# Reading a minibinder's interface with RelE

Our starting design was an 84-residue helical minibinder, modelled against the addiction module toxin RelE from Rhizobiaceae.

The target, possibly a single domain of that protein: MHLRYLPTAEPGLRWMRDYYKRHPQLDIVAASAALATAERTIVNHPESAPRFEDFERVREYHIRGTHFALLYVATADQILIIDVRDTCGQRSVDRLRKFLADQATLFSEK

The starting binder: MLEALRFYADMIKSGNFEEYKEKIKDDEAALVALDALKILKKRYEGNEEKYKEFGYKILKFIGKEKFPDVTDEEIEKVFKEVMN

Predicted structure:
């Protein structure tokens, strides 16, 4: 069974990597190892993770020792990682809120 | 092939995922893409440029899964025709 990252997971992977760069007190090597372990576990036990929200196919696997999770779908012959989610929520919401505020300034009049 | 690519591009453009879910119920690659697009649309709500950027990448995923010999030029052409 082959594991692949879809392009939709790229921003979350980048955000995770950047998070450990901004917080050097955290062990990026351990996080990388935990990610690799998560990938192996999903490949070996694709049905072990709980379903994500109300999606029929998407499962959420928490990366041990981090606040990040892999969202994936298992097909007949592939594991497809469709997102890397920041489960802290607050920081992702803050970034989205700031991004939307910047876009609103471009299109709205006061 | 090109007609099928146009169908998927229309799905991406429309954002009517529930309508398309029934039409693609036996299409495993498209169902994965639909789930990914739902997550993407929520993440980039209000940012049509980012949605289109990842929408193109998703069309490429579906195209390569369904038609291994499809060229990047063919995929890009269809995407531009539909999204314009």
């Amino acid at each position: 069974m082959h594991l692949r990252y879809l392009p939709t997971a790229e921003p979350g992977l980048r955000w995770m990597r950047d998070y450990y760069k901004r917080h050097p007190q955290l062990d990026i090597v351990a996080a990388s190892a935990a990610l690799a372990t998560a990938e192996r576990t999903i490949v070996n036990h694709p049905e072990s993770a709980p379903r994500f929200e109300d999606f029929e196919r998407v499962r959420e696997y928490h990366i041990r020792g981090t606040h990040f999770a892999l969202l994936y779908v298992a097909t007949a012959d592939q594991i497809l990682i469709i997102d890397v989610r920041d489960t802290c929520g607050q920081r992702s919401v803050d970034r989205l809120r700031k991004f939307l505020a910047d876009q609103a300034t471009l299109f709205s009049e006061k | 092939m090109l007609e099928a690519l146009r169908f998927y591009a229309d799905m991406i453009k429309s954002g009517n995922f529930e309508e398309y879910k029934e039409k693609i119920k036996d299409d495993e690659a498209a169902l994965v893409a639909l789930d990914a697009l739902k997550i993407l649309k929520k993440r980039y709500e209000g940012n049509e440029e980012k949605y289109k950027e990842f929408g193109y990448k998703i069309l490429k995923f579906i195209g390569k899964e369904k038609f291994p010999d499809v060229t990047d030029e063919e995929i890009e052409k269809v995407f531009k025709e539909v999204m314009n």

Every structure and binding effect described here was computed, and none was measured.

The binder sat on the target mainly through its third and fourth helices. On helix 3, V32, A36 and I39 covered a hydrophobic patch including target V73, L80, I82 and F55, while R43 formed a salt bridge with target D83. On helix 4, F54, K57, I58 and F61 lay against target L6, P7, T8 and P11, and E65 paired with target R4.

Each mutant was made from the running best and compared with it. Mutations always refer to the binder, and target residues are identified as such.

## K50I

We began on helix 4, where K50 had no lasting contact with the target. With K50I, the binder was predicted to bind far more readily, and this became the running best.

The binder settled into a new position, with I50 against target L96 and L100. Binder Y44 also reached target L96, and binder D35 gained a salt bridge with target R57. A branched hydrocarbon probably suited those leucines much better than a charged lysine.

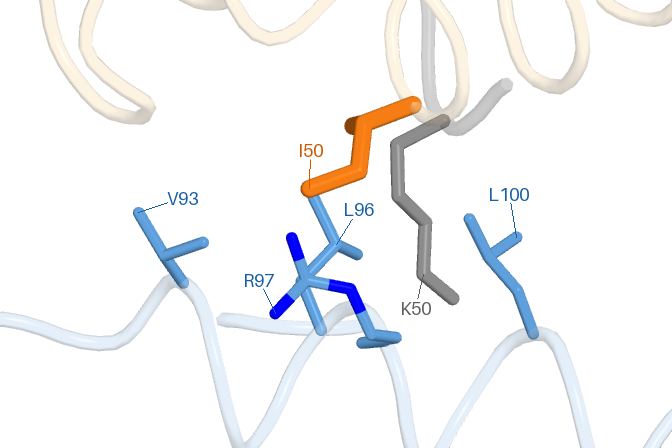
K50I beside target V93, L96, R97 and L100, with the old binder laid onto the new pose, the old side chain gray, the new one orange and target residues blue. These views use one predicted model apiece and draw its polar contacts as dashes; the discussion ignores those that don't recur across predictions.

## K80R

K80, on helix 5, rested against target L106. Once K80R was introduced, the modelled binder was neither tighter nor weaker, so we kept the lysine.

Arginine preserved the contact and added a hydrogen bond to the backbone of target L106. A bond in an exposed loop may gain little, because water can already satisfy both partners.

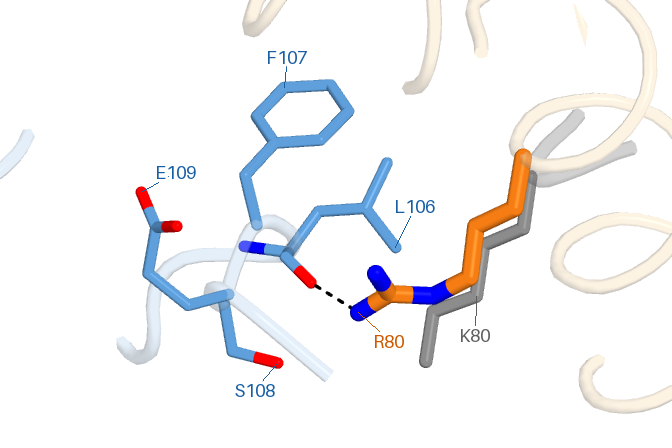
K80R with target L106, F107, S108 and E109.

## Y44I/F54W/Y56F

Here three aromatic residues changed together. Y44 had touched target V93 and L96; F54, target P7, T8, P11 and L100; and Y56, target L106. Relative to the running best, the combination was predicted to be detrimental to binding, and it was dropped.

I44 lost its hold, W54 retained only target P11, and F56 moved to target F107. Thinner hydrophobic coverage is a plausible cause, although we cannot blame any one mutation.

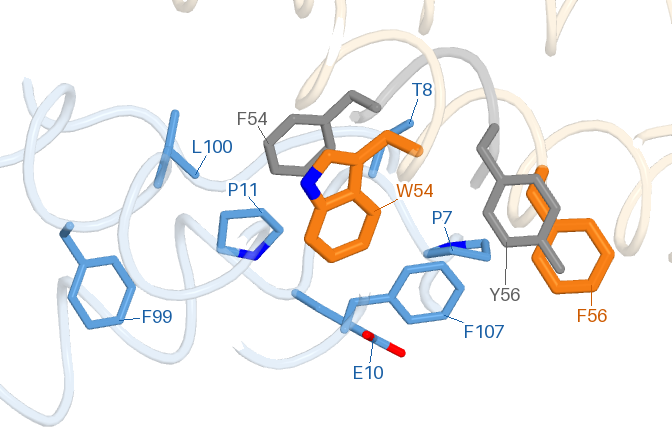
F54W and Y56F with target P7, T8, P11, L100 and F107.

## L31Q/I39P/Y44F

All of these sat on helix 3. L31 leaned on target R57, Y44 on target V93 and L96, and I39 filled the space among target F52, F55, V58, L71 and I82. This mutant's computed binding was weaker than that of the running best, which we retained.

Q31 only grazed target R57, F44 turned toward target R97 and L100, and P39 kept just the target phenylalanines. Proline also lacks the backbone NH that a helix needs, making it a natural suspect, though it was never tried alone.

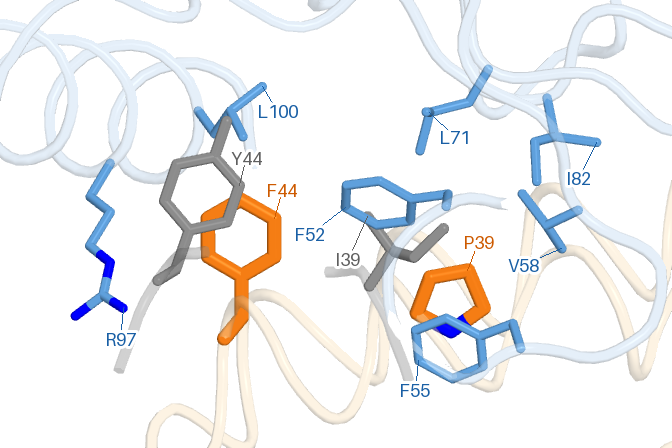
I39P and Y44F with target F52, F55, V58, L71, I82, R97 and L100.

## I50K/Y56F

This mutant restored lysine where I50 met target L96 and L100, and removed the hydroxyl from Y56, which touched target L106. The prediction was for far worse binding, and we set it aside.

The binder moved again. K50 merely brushed target E109, F56 disengaged, and binder Y44 and F54 lost target L96 and L100, respectively. This looks like K50I run backward, although Y56F may have contributed.

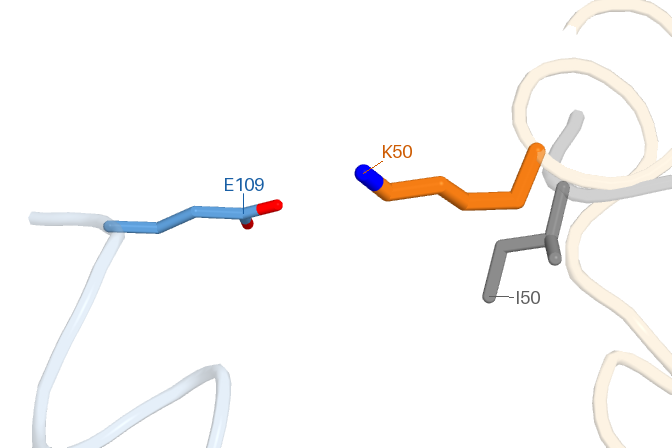
I50K near target E109, with the old binder laid onto the new pose.

## D35H

D35, on helix 3, lay against target F55 and V58 and formed a salt bridge with target R57. Relative to the running best, D35H made the predicted interaction much weaker, so aspartate stayed.

Histidine still touched target R57 and V58, but the salt bridge was gone, as was binder L31's contact with that arginine. Binder E28 paired with the arginine instead and lost its hydrogen bond to target A76. The site appears to prefer a small, negative side chain.

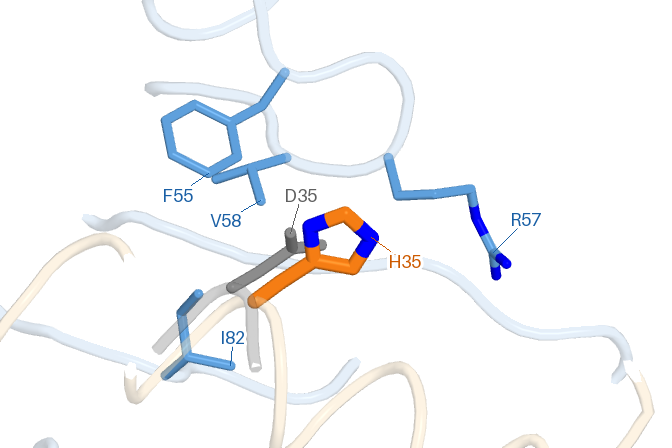
D35H with target F55, R57, V58 and I82.

## L34E/G63T

Neither L34 on helix 3 nor G63 on helix 4 had a persistent partner on the target. Carrying L34E/G63T, the binder was expected to bind more readily, and both mutations entered the running best.

E34 formed a salt bridge with target R57, alongside binder D35, while T63 stayed clear of the target. Binder E53 also gained hydrogen bonds to the backbone of target L106 and F107. The added charge pair is the simplest explanation, but the two mutations were not separated.

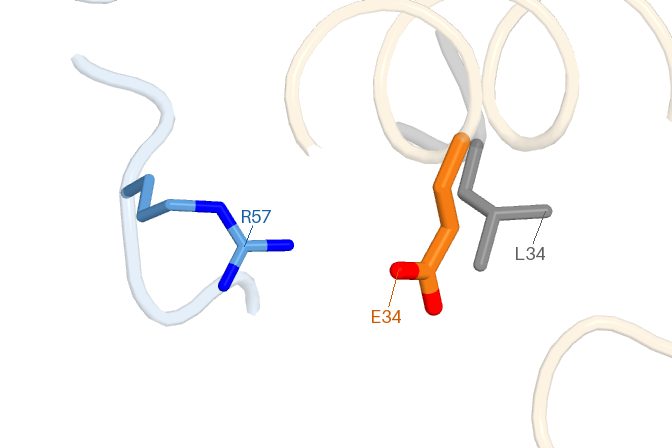
L34E with target R57.

## N47V/E53D

N47, in the loop between helices 3 and 4, just skimmed target R97. E53, on helix 4, touched target T105 and made those backbone hydrogen bonds. With N47V/E53D in place, the binder became weaker in the prediction, and we kept neither.

V47 met target V93 and R97, while the shorter D53 gave up the hydrogen bonds and lay against target L100. Binder I39 lost target F52, and binder F54 lost target L96. Those indirect losses may have mattered, but the contacts do not single out a cause.

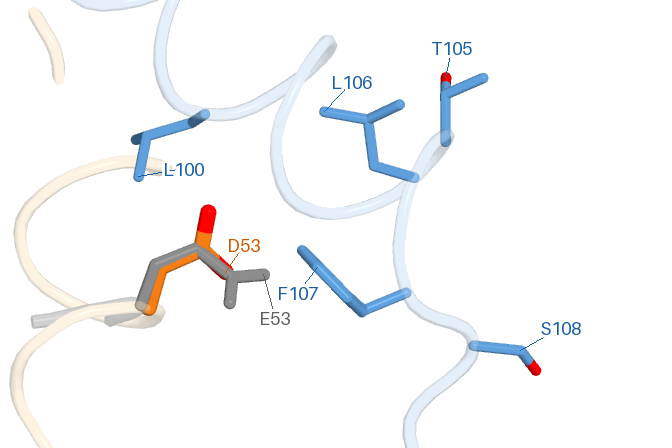
E53D with target L100, T105, L106 and F107.

## I50W/Y56E

In the running best, I50 contacted target L96 and Y56 contacted target L106. The pair I50W/Y56E was predicted to be severely detrimental to binding and was discarded.

W50 left the leucine for target P11, and E56 found no partner. Tryptophan was probably too bulky for the isoleucine's place, and a carboxylate is a poor match for a leucine. Either could have contributed.

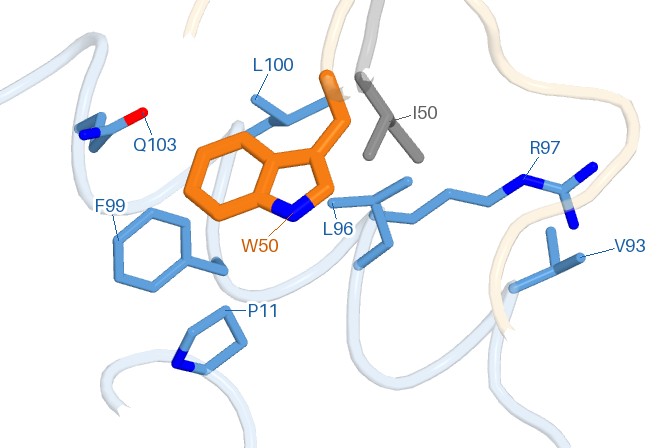
I50W with target P11, V93, L96, R97 and L100.

## V70I

V70 sat in a binder loop, away from the interface. The computed binding of V70I was on par with that of the running best, which remained unchanged.

Isoleucine did not reach the target either. An extra methylene group here apparently made little difference.

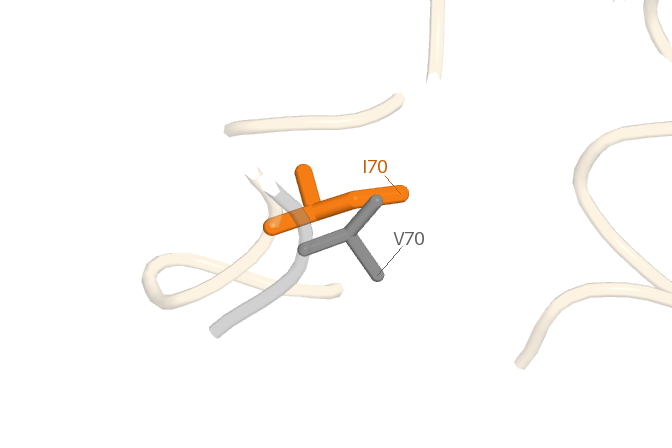
V70I, with no target residue close enough to be drawn.

## R43K/K52P

R43 paired with target D83 and lay along target R85, while K52, on helix 4, touched target F107. Together, R43K/K52P made the binder bind worse in the model, so we went on without them.

K43 kept the salt bridge but lost target R85, and P52 made no contact. The binder changed position, with I50 leaving target L96. A proline distorting helix 4 could explain that, although the lysine's share is unknown.

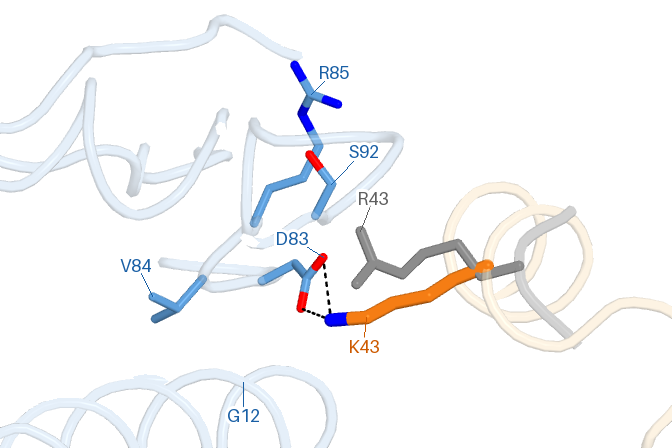
R43K with target D83, V84 and R85.

## D35Y/E76V

D35 paired with target R57 and touched target V58, and E76, on helix 5, rested on target L106. Against the running best, D35Y/E76V made the predicted interaction far weaker and was not kept.

V76 still met target L106, but Y35 lost the salt bridge and only grazed target F55 and I82. As with histidine, binder E28 and L31 lost their contacts with target A76 and R57. That resemblance points toward position 35, without clearing E76V.

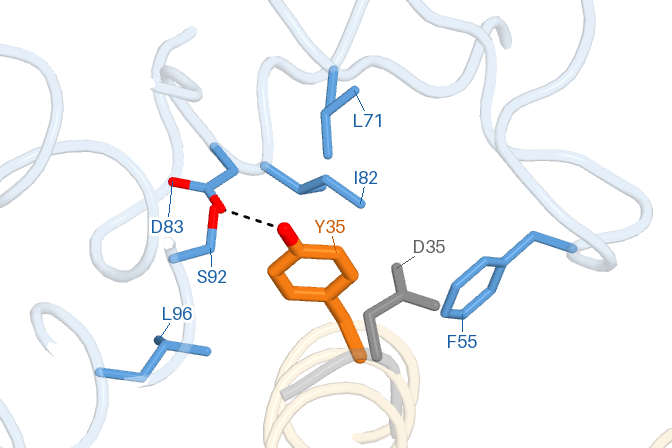
D35Y with target F55, L71, I82 and D83, with the old binder laid onto the new pose.

## D35Q

Next, the same aspartate beside target R57 and V58 became a neutral amide. With D35Q, the binder was predicted to bind less readily, and aspartate again stayed.

Glutamine touched both residues but could not form the salt bridge. All three replacements had removed the charge, and the mutants with rings fared worst. We can infer that charge matters here, and that bulk probably adds to the cost.

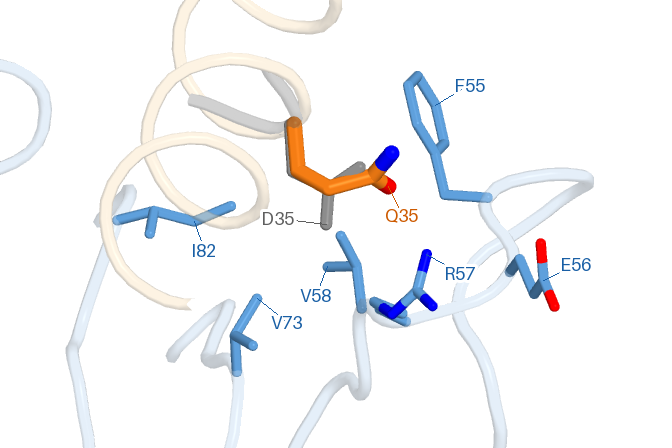
D35Q with target F55, R57, V58 and I82.

## E76R

This mutation reversed the charge of E76, the helix 5 neighbor of target L106. Once E76R was introduced, the modelled binder became weaker, and we retained glutamate.

R76 lay against target F107 and K110 instead, while binder K52 lost target F107 and binder E53 lost its hydrogen bond to target L106. A positive charge beside the target's lysine may have unsettled this end of the interface.

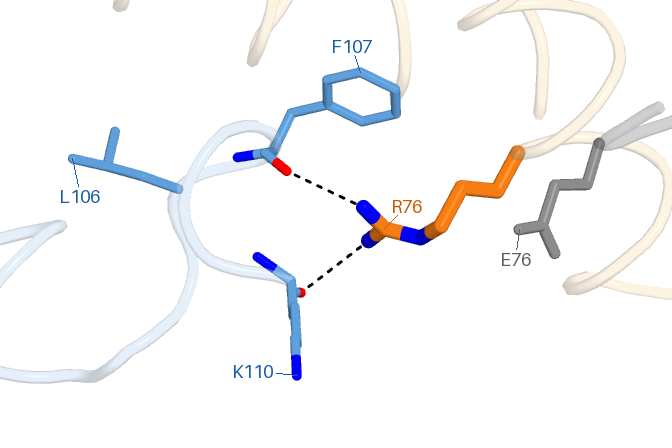
E76R with target L106, F107 and K110.

## E53K

Another charge reversal came at E53, which touched target T105 and bonded to the backbone of target L106 and F107. E53K was predicted to be neutral for binding, leaving the running best unchanged.

Lysine lay against target F107 without those hydrogen bonds, and binder I50 and Y56 lost contacts too. The contacts do not explain why this cost so little. The result does suggest that the lost hydrogen bonds alone did not account for N47V/E53D.

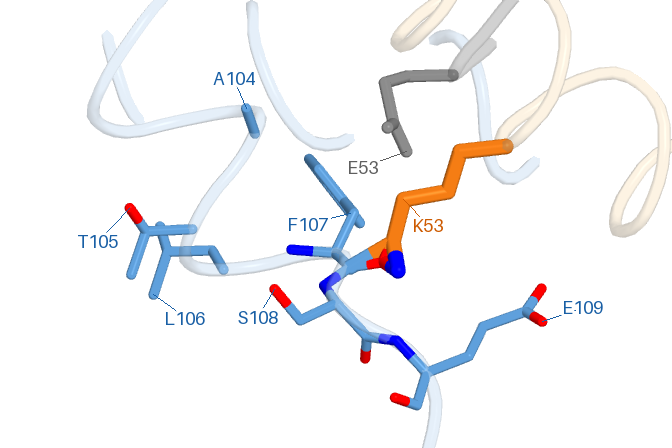
E53K with target T105, L106, F107 and E109.

## E53V/K80F

Here hydrophobic residues replaced both E53, with its backbone hydrogen bonds, and K80, which touched target L106. This mutant's expected binding matched that of the running best, and it was not adopted.

V53 only skimmed target L100 and Q103, and F80 made no lasting contact. Binder Y56, E76 and F79 all let go of target L106. Contacts with that loop therefore seem to contribute little in themselves.

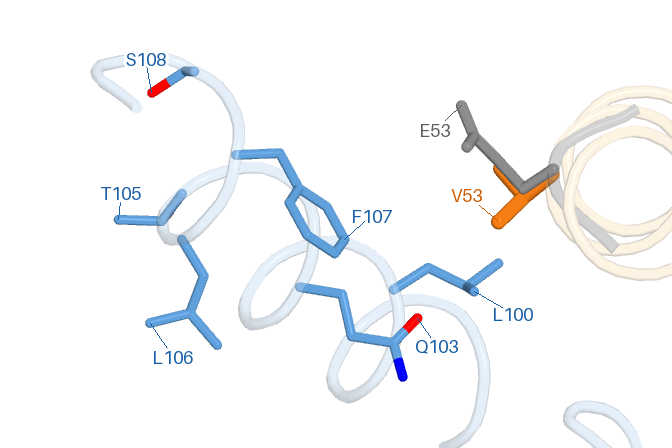
E53V with target L100, Q103, L106 and F107.

## L31W/R43N/K57M

Before these mutations, L31 touched target R57, R43 engaged target D83 and R85, and the binder's K57 touched target P7. The combination was predicted to make binding worse, and we left it behind.

W31 and M57 kept their partners, whereas N43 lost the salt bridge and scarcely reached target D83 and R91. That loss is the most visible explanation, though it was not isolated.

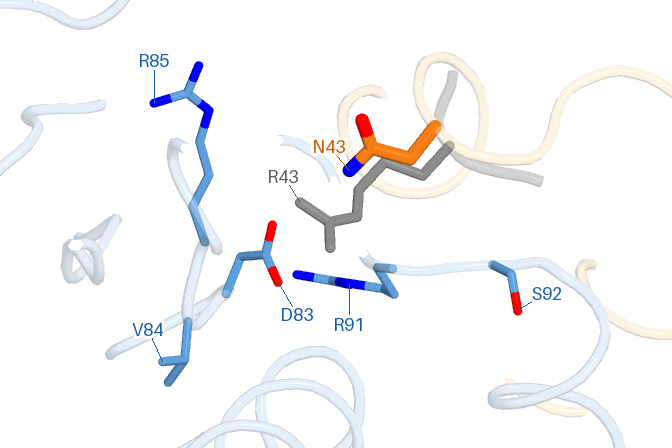
R43N with target D83, R85 and R91.

## A29M/V70I/N84Q

A29 on helix 3, V70 in its loop and N84 at the C-terminus all lacked regular contact with the target. Relative to the running best, A29M/V70I/N84Q made the predicted interaction stronger, and all three were carried forward.

M29 brushed target T75, Q78 and L80, while I70 and Q84 stayed clear. Binder I58 gained target L6 and binder F61 gained target P7, but other contacts disappeared. V70I had been neutral alone, so the other mutations probably contributed, though the contacts offer no clear explanation.

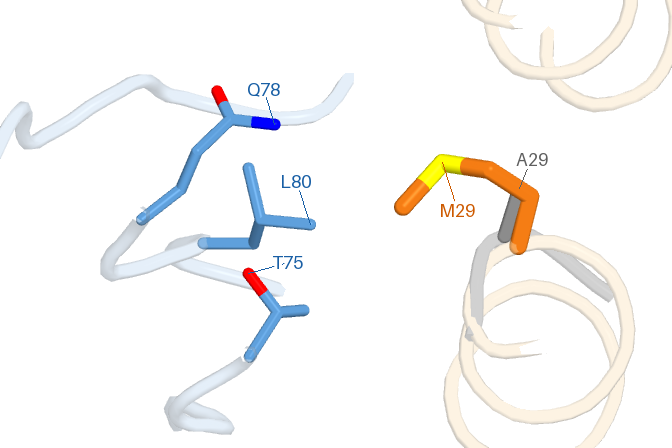
A29M with target T75, Q78 and L80.

## M29D/R43K/I50F

M29 lightly touched target T75, Q78 and L80; R43 paired with target D83, close to target R85 and R91; and I50 lay against target V93 and L96. With M29D/R43K/I50F, the binder was predicted to bind far less readily, so the running best stood.

K43 retained the salt bridge, but D29 and F50 had no firm contacts. The binder was displaced, and its E53 and F54 lost target L100. As with tryptophan, an aromatic ring may fit position 50 poorly, though both came with other mutations.

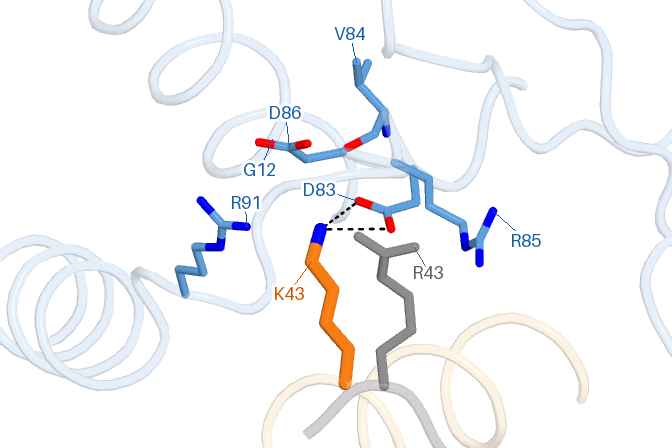
R43K with target D83, V84, R85 and R91.

## The resulting design

The overall best carried A29M/L34E/K50I/G63T/V70I/N84Q. It was predicted to bind far better than the starting design, with a confidently modelled interface.

Its sequence: MLEALRFYADMIKSGNFEEYKEKIKDDEMALVAEDALKILKKRYEGNEEIYKEFGYKILKFITKEKFPDITDEEIEKVFKEVMQ

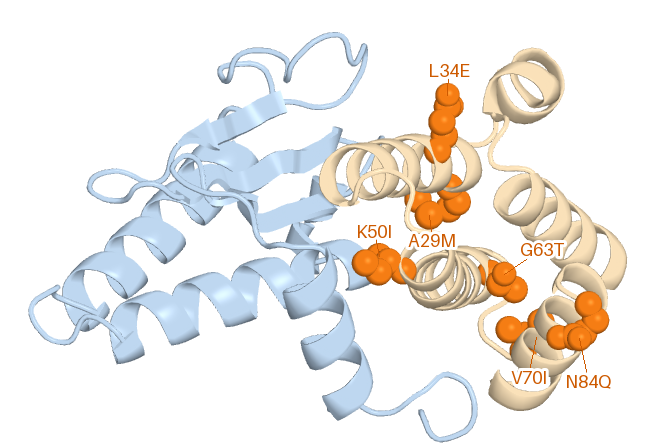
The whole final complex, with the target pale blue, the binder pale orange and side chains that differ from the start as orange spheres.

## What this target wants

The predictions favor a medium-sized, branched hydrophobic residue at binder position 50, facing the target helix that carries V93, L96 and L100. Isoleucine gave the clearest gain, and mutants with lysine or aromatic rings there fared far worse. They also favor negative charge beside target R57: aspartate at binder position 35 above all, and probably glutamate at 34.

With less certainty, since these changed only in combination, they favor keeping binder I39 in the patch around target F55 and I82, R43 opposite target D83, Y44 against target V93 and L96, and F54 between target P7 and L100. Binder I58, F61 and E65 held the target's N-terminal region, but were never varied.

Binder positions 53 and 80 tolerated quite different side chains, so extra contacts with the target's L106 loop seem a low priority. The predictions argue against neutral or bulky residues at binder position 35, arginine at 76 and, more tentatively, proline within the interface helices.